The starting design is an 83-residue minibinder that rests mainly through its first helix on a GNAT family acetyltransferase from Enterococcus cecorum. All structures and outcomes here are computed, with no laboratory measurement behind them.

Target: MTVTEEELLAQGYRKYTGEKVDIYYNRNICEHVSNCVRGNPQVFEVGRKPWILSDNGEAQEVMRVVNTCTTGALKYVYKGENEMEFRLEENRFALLDGDKEIGEMTWSLGDSQIMIIDHTFVDPGYRGQGLAEQLVAHGVAFAREHHYQVIPLCPFAKKEFSQKSEYQDVLRK

Starting design: GNEDELDEDDFDEEDIDEMFDLFISYIRYNGYKVSDRLIRRVEQFLKILLMKKMKHPKNSKKAKKYDKYYKELKIMLNKVKSQ

The two are predicted to dock like this:
Amino acid sequence: MTVTEEELLAQGYRKYTGEKVDIYYNRNICEHVSNCVRGNPQVFEVGRKPWILSDNGEAQEVMRVVNTCTTGALKYVYKGENEMEFRLEENRFALLDGDKEIGEMTWSLGDSQIMIIDHTFVDPGYRGQGLAEQLVAHGVAFAREHHYQVIPLCPFAKKEFSQKSEYQDVLRK
Amino acid sequence: GNEDELDEDDFDEEDIDEMFDLFISYIRYNGYKVSDRLIRRVEQFLKILLMKKMKHPKNSKKAKKYDKYYKELKIMLNKVKSQ
């Protein structure tokens, strides 16, 4: 999920910075400030300055509470994935959270121009954040750069190629 | 939360507008039933509004705005305390 900071600021949102999650608040469209306060009173506290402290809650919980805002007065940008590393290794992208490897995508080269994506994995504790999708996206970018045609053999990659028209340029026919 | 002493100089105009809107919205939504902690925070903010008003020329646009905020929030606080 990506919404640019420039777009939010242009719409009248005010930024509250966190280590993993930035929260944006638009007081002009807010109707139910009590919903976020009830959702996590350590993060959202009326009368405190600043009234939003993103780091007082776990990132996933903060994002969940923001998503309960039906008017769109609260938005977030998750930065944890921006600090995660997709490290290119021999026939492999390693996904790292700091020093901890939490996922990977591997491939085999067939002939000189065939890339067979055979394995995609993300640690169960990190699932639901689009990380496996990003691993495949990195693989597609790698294939484009090296002029490979991709056979998406692993079930997750197969699903991604079946659902995303933008990957068809590298799909082996 | 940081419960450190609130300084009037830490509030810019956007901070004031935002905190005013948050207090008004929260008190109304809760039917004028709020905690003693919130009451103390409103009282602290009322002092901030007075200090902001006094730092601007009498009858200036900003002094009138801060005076209006003070009066509106004071009325709401009196309603809270009467319930």
């Amino acid at each position: 999920m990506t919404v640019t900071e420039e777009e939010l600021l242009a719409q009248g949102y005010r930024k509250y910075t966190g280590e993993k999650v930035d929260i944006y608040y638009n007081r002009n469209i807010c109707e139910h400030v009590s919903n976020c306060v009830r959702g996590n009173p350590q993060v959202f506290e009326v009368g405190r300055k600043p009234w939003i402290l993103s780091d007082n809650g776990e990132a996933q919980e903060v994002m969940r509470v923001v998503n309960t805002c039906t008017t769109g007065a609260l938005k977030y940008v998750y930065k944890g994935e921006n600090e995660m590393e997709f490290r290119l290794e021999e026939n492999r992208f390693a996904l790292l959270d700091g020093d901890k490897e939490i996922g990977e995508m591997t491939w085999s080269l067939g002939d000189s121009q065939i890339m067979i994506i055979d394995h995609t994995f993300v640690d169960p504790g990190y699932r639901g954040q689009g990380l496996a999708e990003q691993l495949v996206a990195h693989g597609v970018a790698f294939a484009r750069e090296h002029h490979y045609q991709v056979i998406p053999l692993c079930p997750f990659a197969k699903k991604e190629f079946s659902q995303k028209s933008e990957y068809q340029d590298v799909l082996r026919k | 939360g940081n419960e450190d002493e609130l300084d009037e100089d830490d509030f810019d105009e956007e901070d004031i507008d935002e905190m005013f809107d948050l207090f008004i919205s929260y008190i109304r939504y809760n039917g004028y039933k709020v905690s003693d902690r919130l009451i103390r925070r409103v009282e602290q903010f009322l002092k901030i509004l007075l200090m902001k008003k006094m730092k601007h020329p009498k009858n200036s646009k900003k002094a009138k705005k801060y005076d209006k905020y003070y009066k509106e929030l004071k009325i709401m606080l009196n309603k809270v305390k009467s319930q």

The acidic start of binder helix 1 meets basic target residues: D15 forms salt bridges with R14 and K49, D17 and D21 with R27, and E18 with R14. The helix then turns hydrophobic, with L22, F23 and Y26 covering a target patch that includes V33, V46 and W51. From helix 2, binder R37 and R41 pair with target E45. Each step modifies the incumbent, the best design so far.

Step 1. With F11R and E14K, the binder is predicted to grip the target far worse. F11, in the loop before helix 1, lies against target K49, whereas arginine there only grazes target R14. Position 14 stays marginal, and the salt bridge from binder D17 to target R27 disappears. Both substitutions add positive charge near basic target residues, so repulsion is a plausible cause.

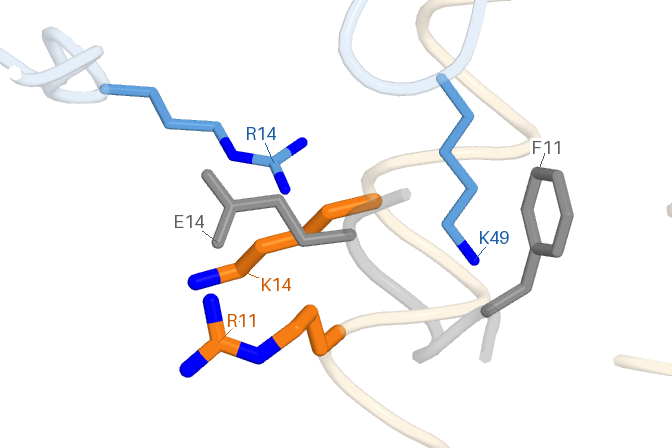
E14K and F11R near target R14 and K49, with old side chains in gray, new ones in orange and target residues in blue. In every panel, a dashed line is a polar contact in that particular model; only those that persist from model to model count as bonds in the text.

Step 2. For F11I, D15N, L22F and Y26R, the computed verdict is a large loss. The variant has no reliable pose, so only the old contacts offer clues. D15N removes the charge that pairs with target R14 and K49, L22F adds bulk beside target W51, and Y26R puts a charge against target V33, V37 and V46. Any of these could contribute.

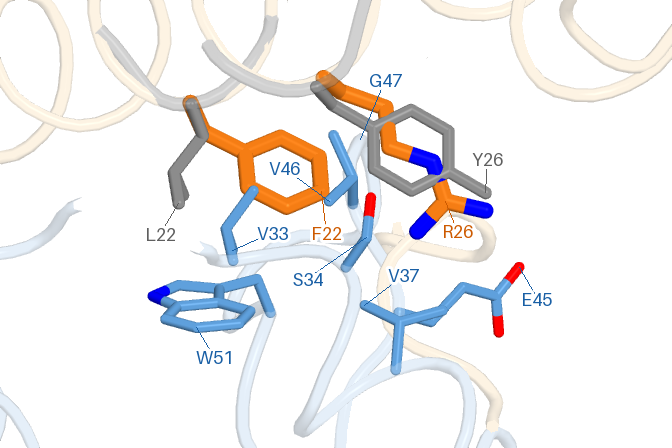
Y26R and L22F, with the variant overlaid on the earlier pose, near target V33, V37, V46 and W51.

Step 3. F11L, E18D, M19A and L22Q give a large predicted regression from the incumbent. The model cannot place this variant with confidence. Binder E18 normally reaches target R14, hydrogen bonds to Y16 and lies against Y25 and R27, a span that the shorter aspartate may not manage. M19A and L22Q also remove nonpolar surface from beside target G47 and W51, respectively.

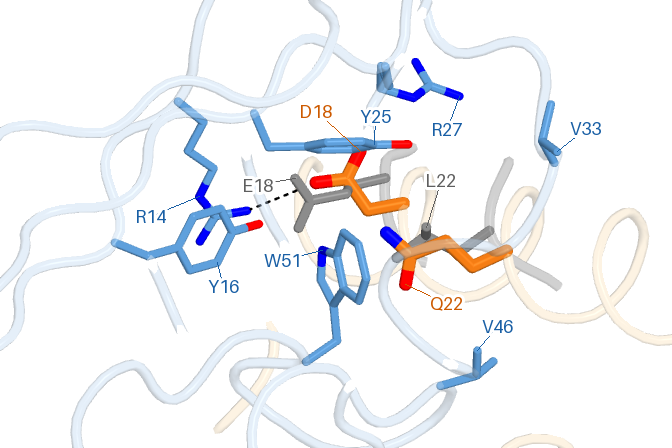
E18D and L22Q near target R14, Y16, Y25, R27, V33 and W51.

Step 4. The variant with E14T, F23Y, L38F and R41F is probably far looser than the incumbent, by prediction. The new Y23 adds a hydrogen bond to the backbone of target G47, and F38 keeps leucine's contact with target V46. F41 still covers target G47 and R48 but cannot make arginine's salt bridge to E45 or its hydrogen bond to G47. Those lost polar contacts are a likely cost, although R41F is not tested alone.

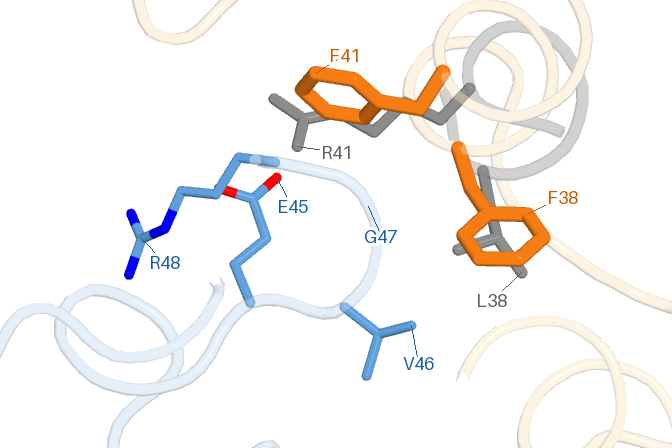
R41F and L38F beside target E45, V46, G47 and R48.

Step 5. In terms of predicted binding, D9N with Y29F is neither a gain nor a loss, and the incumbent stays. Loop position 9 has no lasting target contact in either form. F29 rests on target H32 and S34 just as tyrosine does, suggesting that the ring matters more here than its hydroxyl.

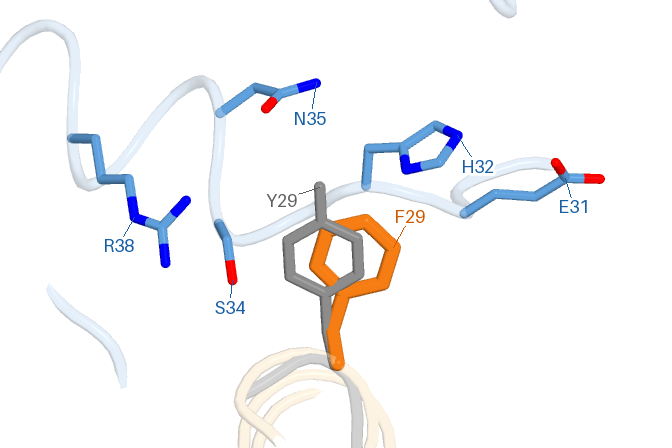
Y29F near target H32 and S34.

Step 6. D15T and D17E yield a binder predicted to be looser. E17 preserves the salt bridge to target R27. T15 still touches target K49, but a neutral hydrogen bond to R14 replaces aspartate's salt bridges to both residues. The missing charge at position 15 is the more likely explanation.

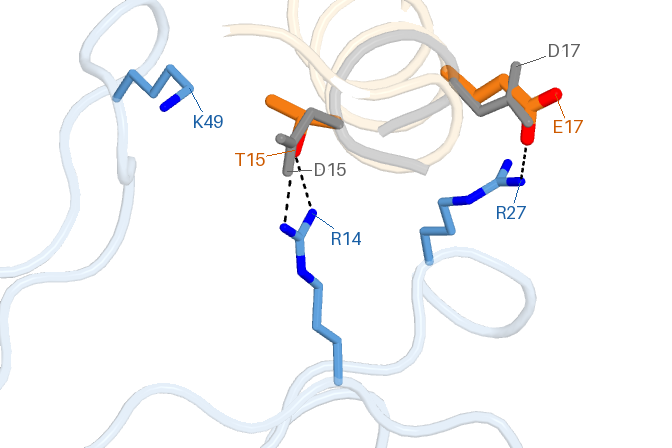
D15T and D17E near target R14, R27 and K49.

Step 7. With E14V and N30S, the modelled grip is worse. V14 gains packing against target R14, while the shorter S30, late in helix 1, loses asparagine's hydrogen bond to target S34. The new packing apparently does not offset the loss of that bond, of the negative charge, or of both.

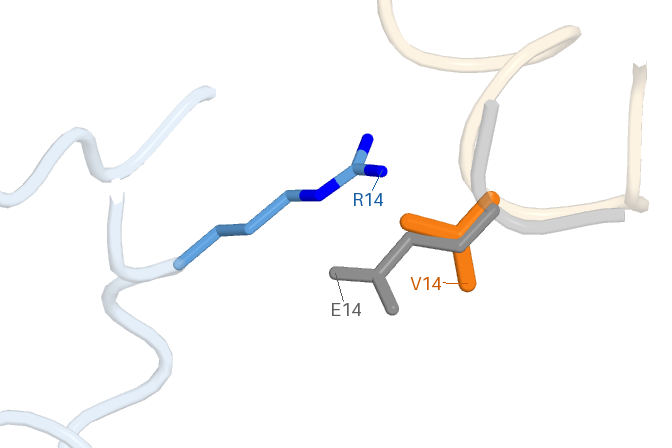
E14V beside target R14.

Step 8. The predicted verdict on M19R and L38F is a large loss. No dependable pose emerges. M19 lies on target G47, so arginine would bring positive charge close to target R48 and K49. L38F enlarges a side chain that meets target V46 and also appears in step 4, so neither substitution can be cleared.

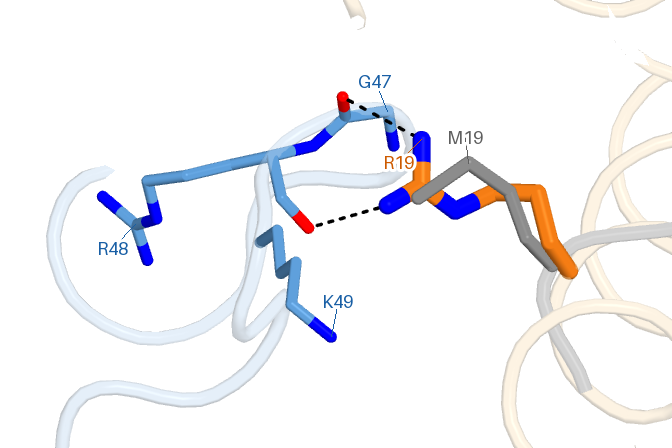
M19R near target G47, R48 and K49.

Step 9. D10A, D12E, D15G and S25G are computed to be a large regression. A10 retains the hydrogen bond to target K49, which uses the binder's backbone. G15 loses the salt bridges to target R14 and K49, and contact with target V33 passes from binder L22 and Y26 to Y29. As in step 6, removing D15 is a likely cost, and glycines may also destabilize the helix.

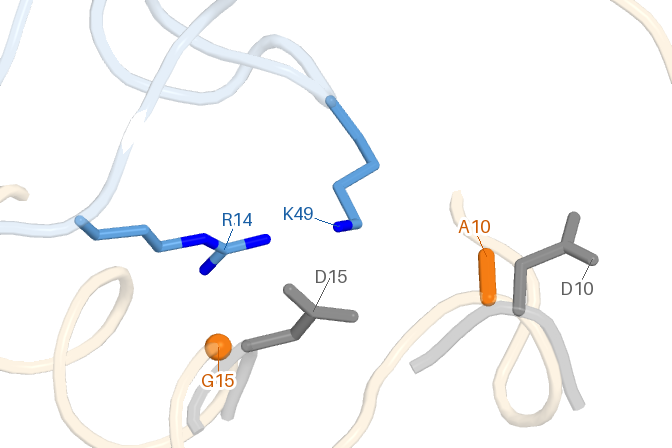
D15G and D10A near target R14 and K49.

Step 10. The model flags L6E, E14M, L22S and L38H as probably far looser. Its placement of the variant is uncertain. In the incumbent, L22 sits on target V33 and W51, and L38 on target V46. Small, polar serine and polar histidine would plausibly cover these hydrophobic surfaces less well.

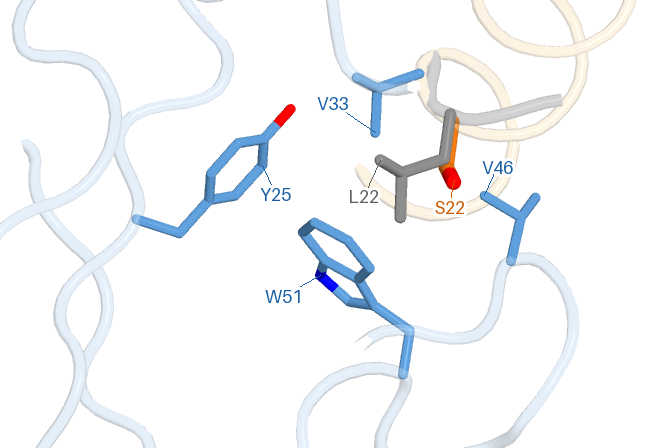
L22S, with the variant overlaid on the earlier pose, near target Y25, V33, V46 and W51.

Step 11. For predicted binding, G1L, E14N, L22V and Y26F are a large setback. There is no trustworthy pose to explain it. Valine has less reach toward target W51 than leucine and is less suited to a helix, while Y26F removes a hydroxyl beside the same patch. Every replacement of L22 so far accompanies a large loss, though always alongside other substitutions.

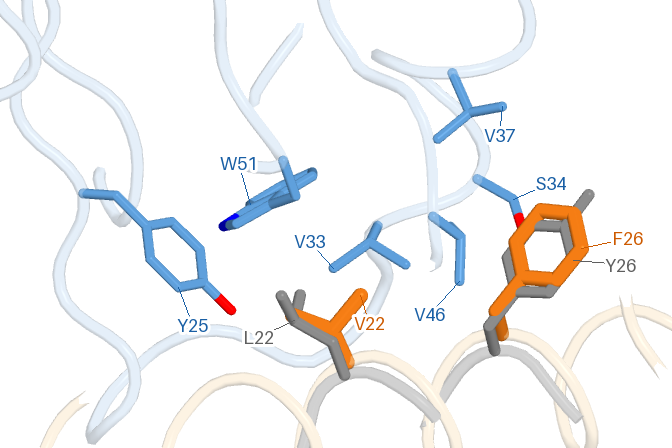
Y26F and L22V near target V33, S34, V46 and W51.

Step 12. D4Y, E8A, S25G and V34K yield a binder predicted to be tighter, and all are carried into a new incumbent. In the N-terminal loop, D4 has no stable contact, but Y4 lies against target R48, and aromatic rings pair well with arginine. Binder positions 8 and 34 remain uninvolved. G25 brushes target H32, and binder Y29 loses target S34 while taking over V33 from L22 and Y26.

That V33 handover also occurs in step 9, so it probably follows from the shared S25G and does not by itself decide the outcome. Y4 is a plausible source of the gain, but it is not isolated.

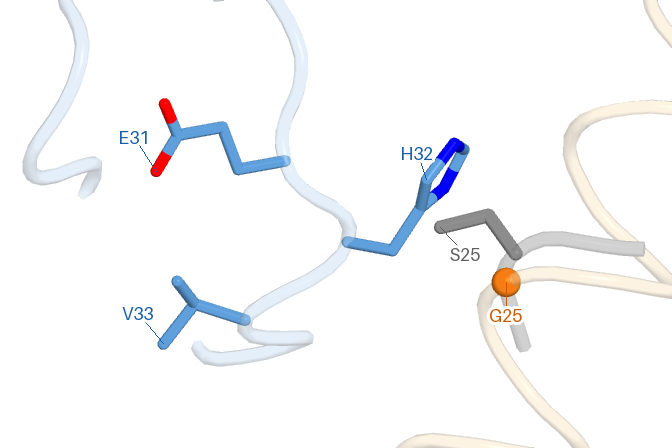
S25G near target E31, H32 and V33.

Step 13. With E3P and Y69H, the binder is predicted to grip better, and both substitutions are kept. E3 has no persistent contact, whereas P3 rests on target R48 and forms a backbone-to-backbone hydrogen bond with target K49. Binder Y4 now also packs against and hydrogen bonds to target E45, although Y26 loses target S34. Position 69, in helix 3, stays off the interface. Proline restricts the backbone and may settle the loop against the target, though Y69H could contribute indirectly.

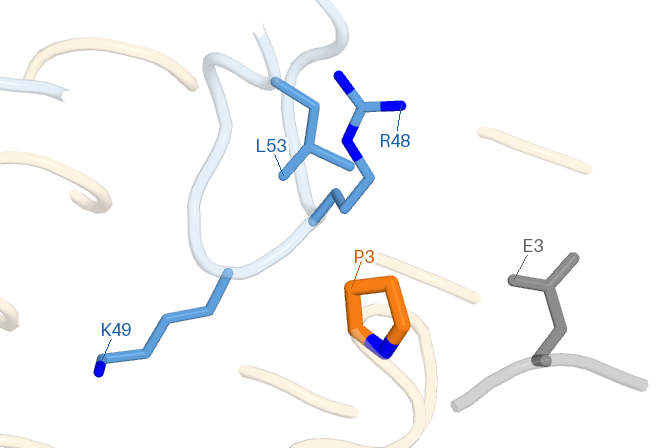
E3P near target R48, K49 and L53, with the old binder overlaid on the new pose.

Step 14. For L6S, E14Q, D15W and M19W, the computed verdict is a large loss. The pose becomes unreliable. In this incumbent E14 pairs with target R27, so E14Q and D15W together remove charges facing target R14, R27 and K49. The tryptophans may also be too bulky, particularly where M19 approaches target G47.

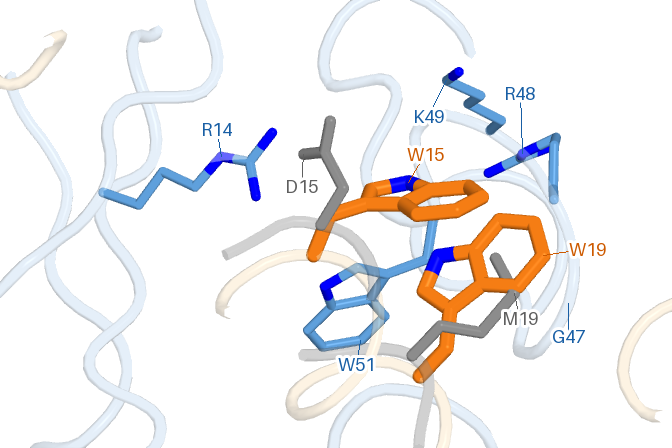
M19W and D15W near target R14, G47, R48, K49 and W51.

Step 15. D10N, E14K, E18Q and D21R give a large predicted regression. The model finds no convincing placement. Binder E14 and D21 both pair with target R27, and both become positive, while E18Q removes the charge that pairs with target R14. Lost attraction and added repulsion would fit this result.

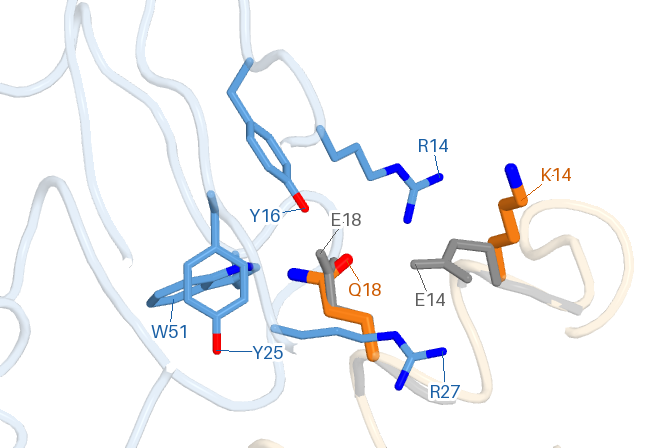
E18Q and E14K, with the variant overlaid on the earlier pose, near target R14, Y16, Y25 and R27.

The best design overall comes from step 13 and carries E3P, D4Y, E8A, S25G, V34K and Y69H. It is predicted to bind far better than the start, with a confidently modelled interface.

Final design: GNPYELDADDFDEEDIDEMFDLFIGYIRYNGYKKSDRLIRRVEQFLKILLMKKMKHPKNSKKAKKYDKHYKELKIMLNKVKSQ

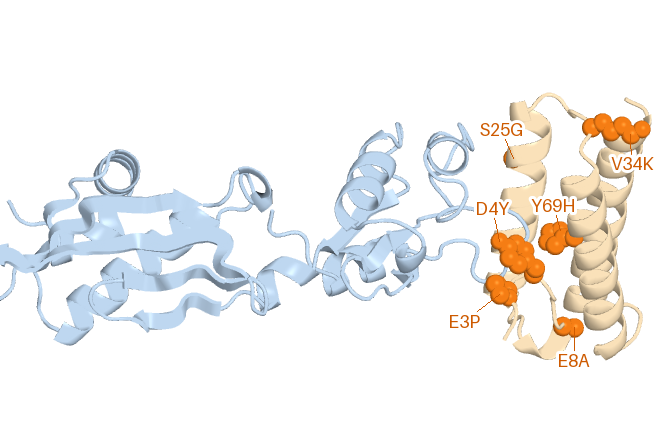
The whole final complex, with the target in pale blue, the binder in pale orange and side chains that differ from the start as orange spheres.

For this target, the predictions favor acidic side chains at binder positions 14, 15, 17, 18 and 21, facing target R14, R27 and K49, with the clearest support for D15. They favor a hydrophobic helix face, with M19 and F23 at target G47, L22 against Y25, V46 and W51, and Y26 on V46. Binder position 29 appears to accept either tyrosine or phenylalanine beside target H32 and S34, and R41 supplies a positive partner for target E45. P3 and Y4 extend the interface along target E45, R48 and K49.

The predictions disfavor neutralizing or reversing the acidic cluster, adding positive charge at binder positions 11 or 19, and replacing L22 or R41. Because every step combines substitutions, these preferences for individual positions remain inferences.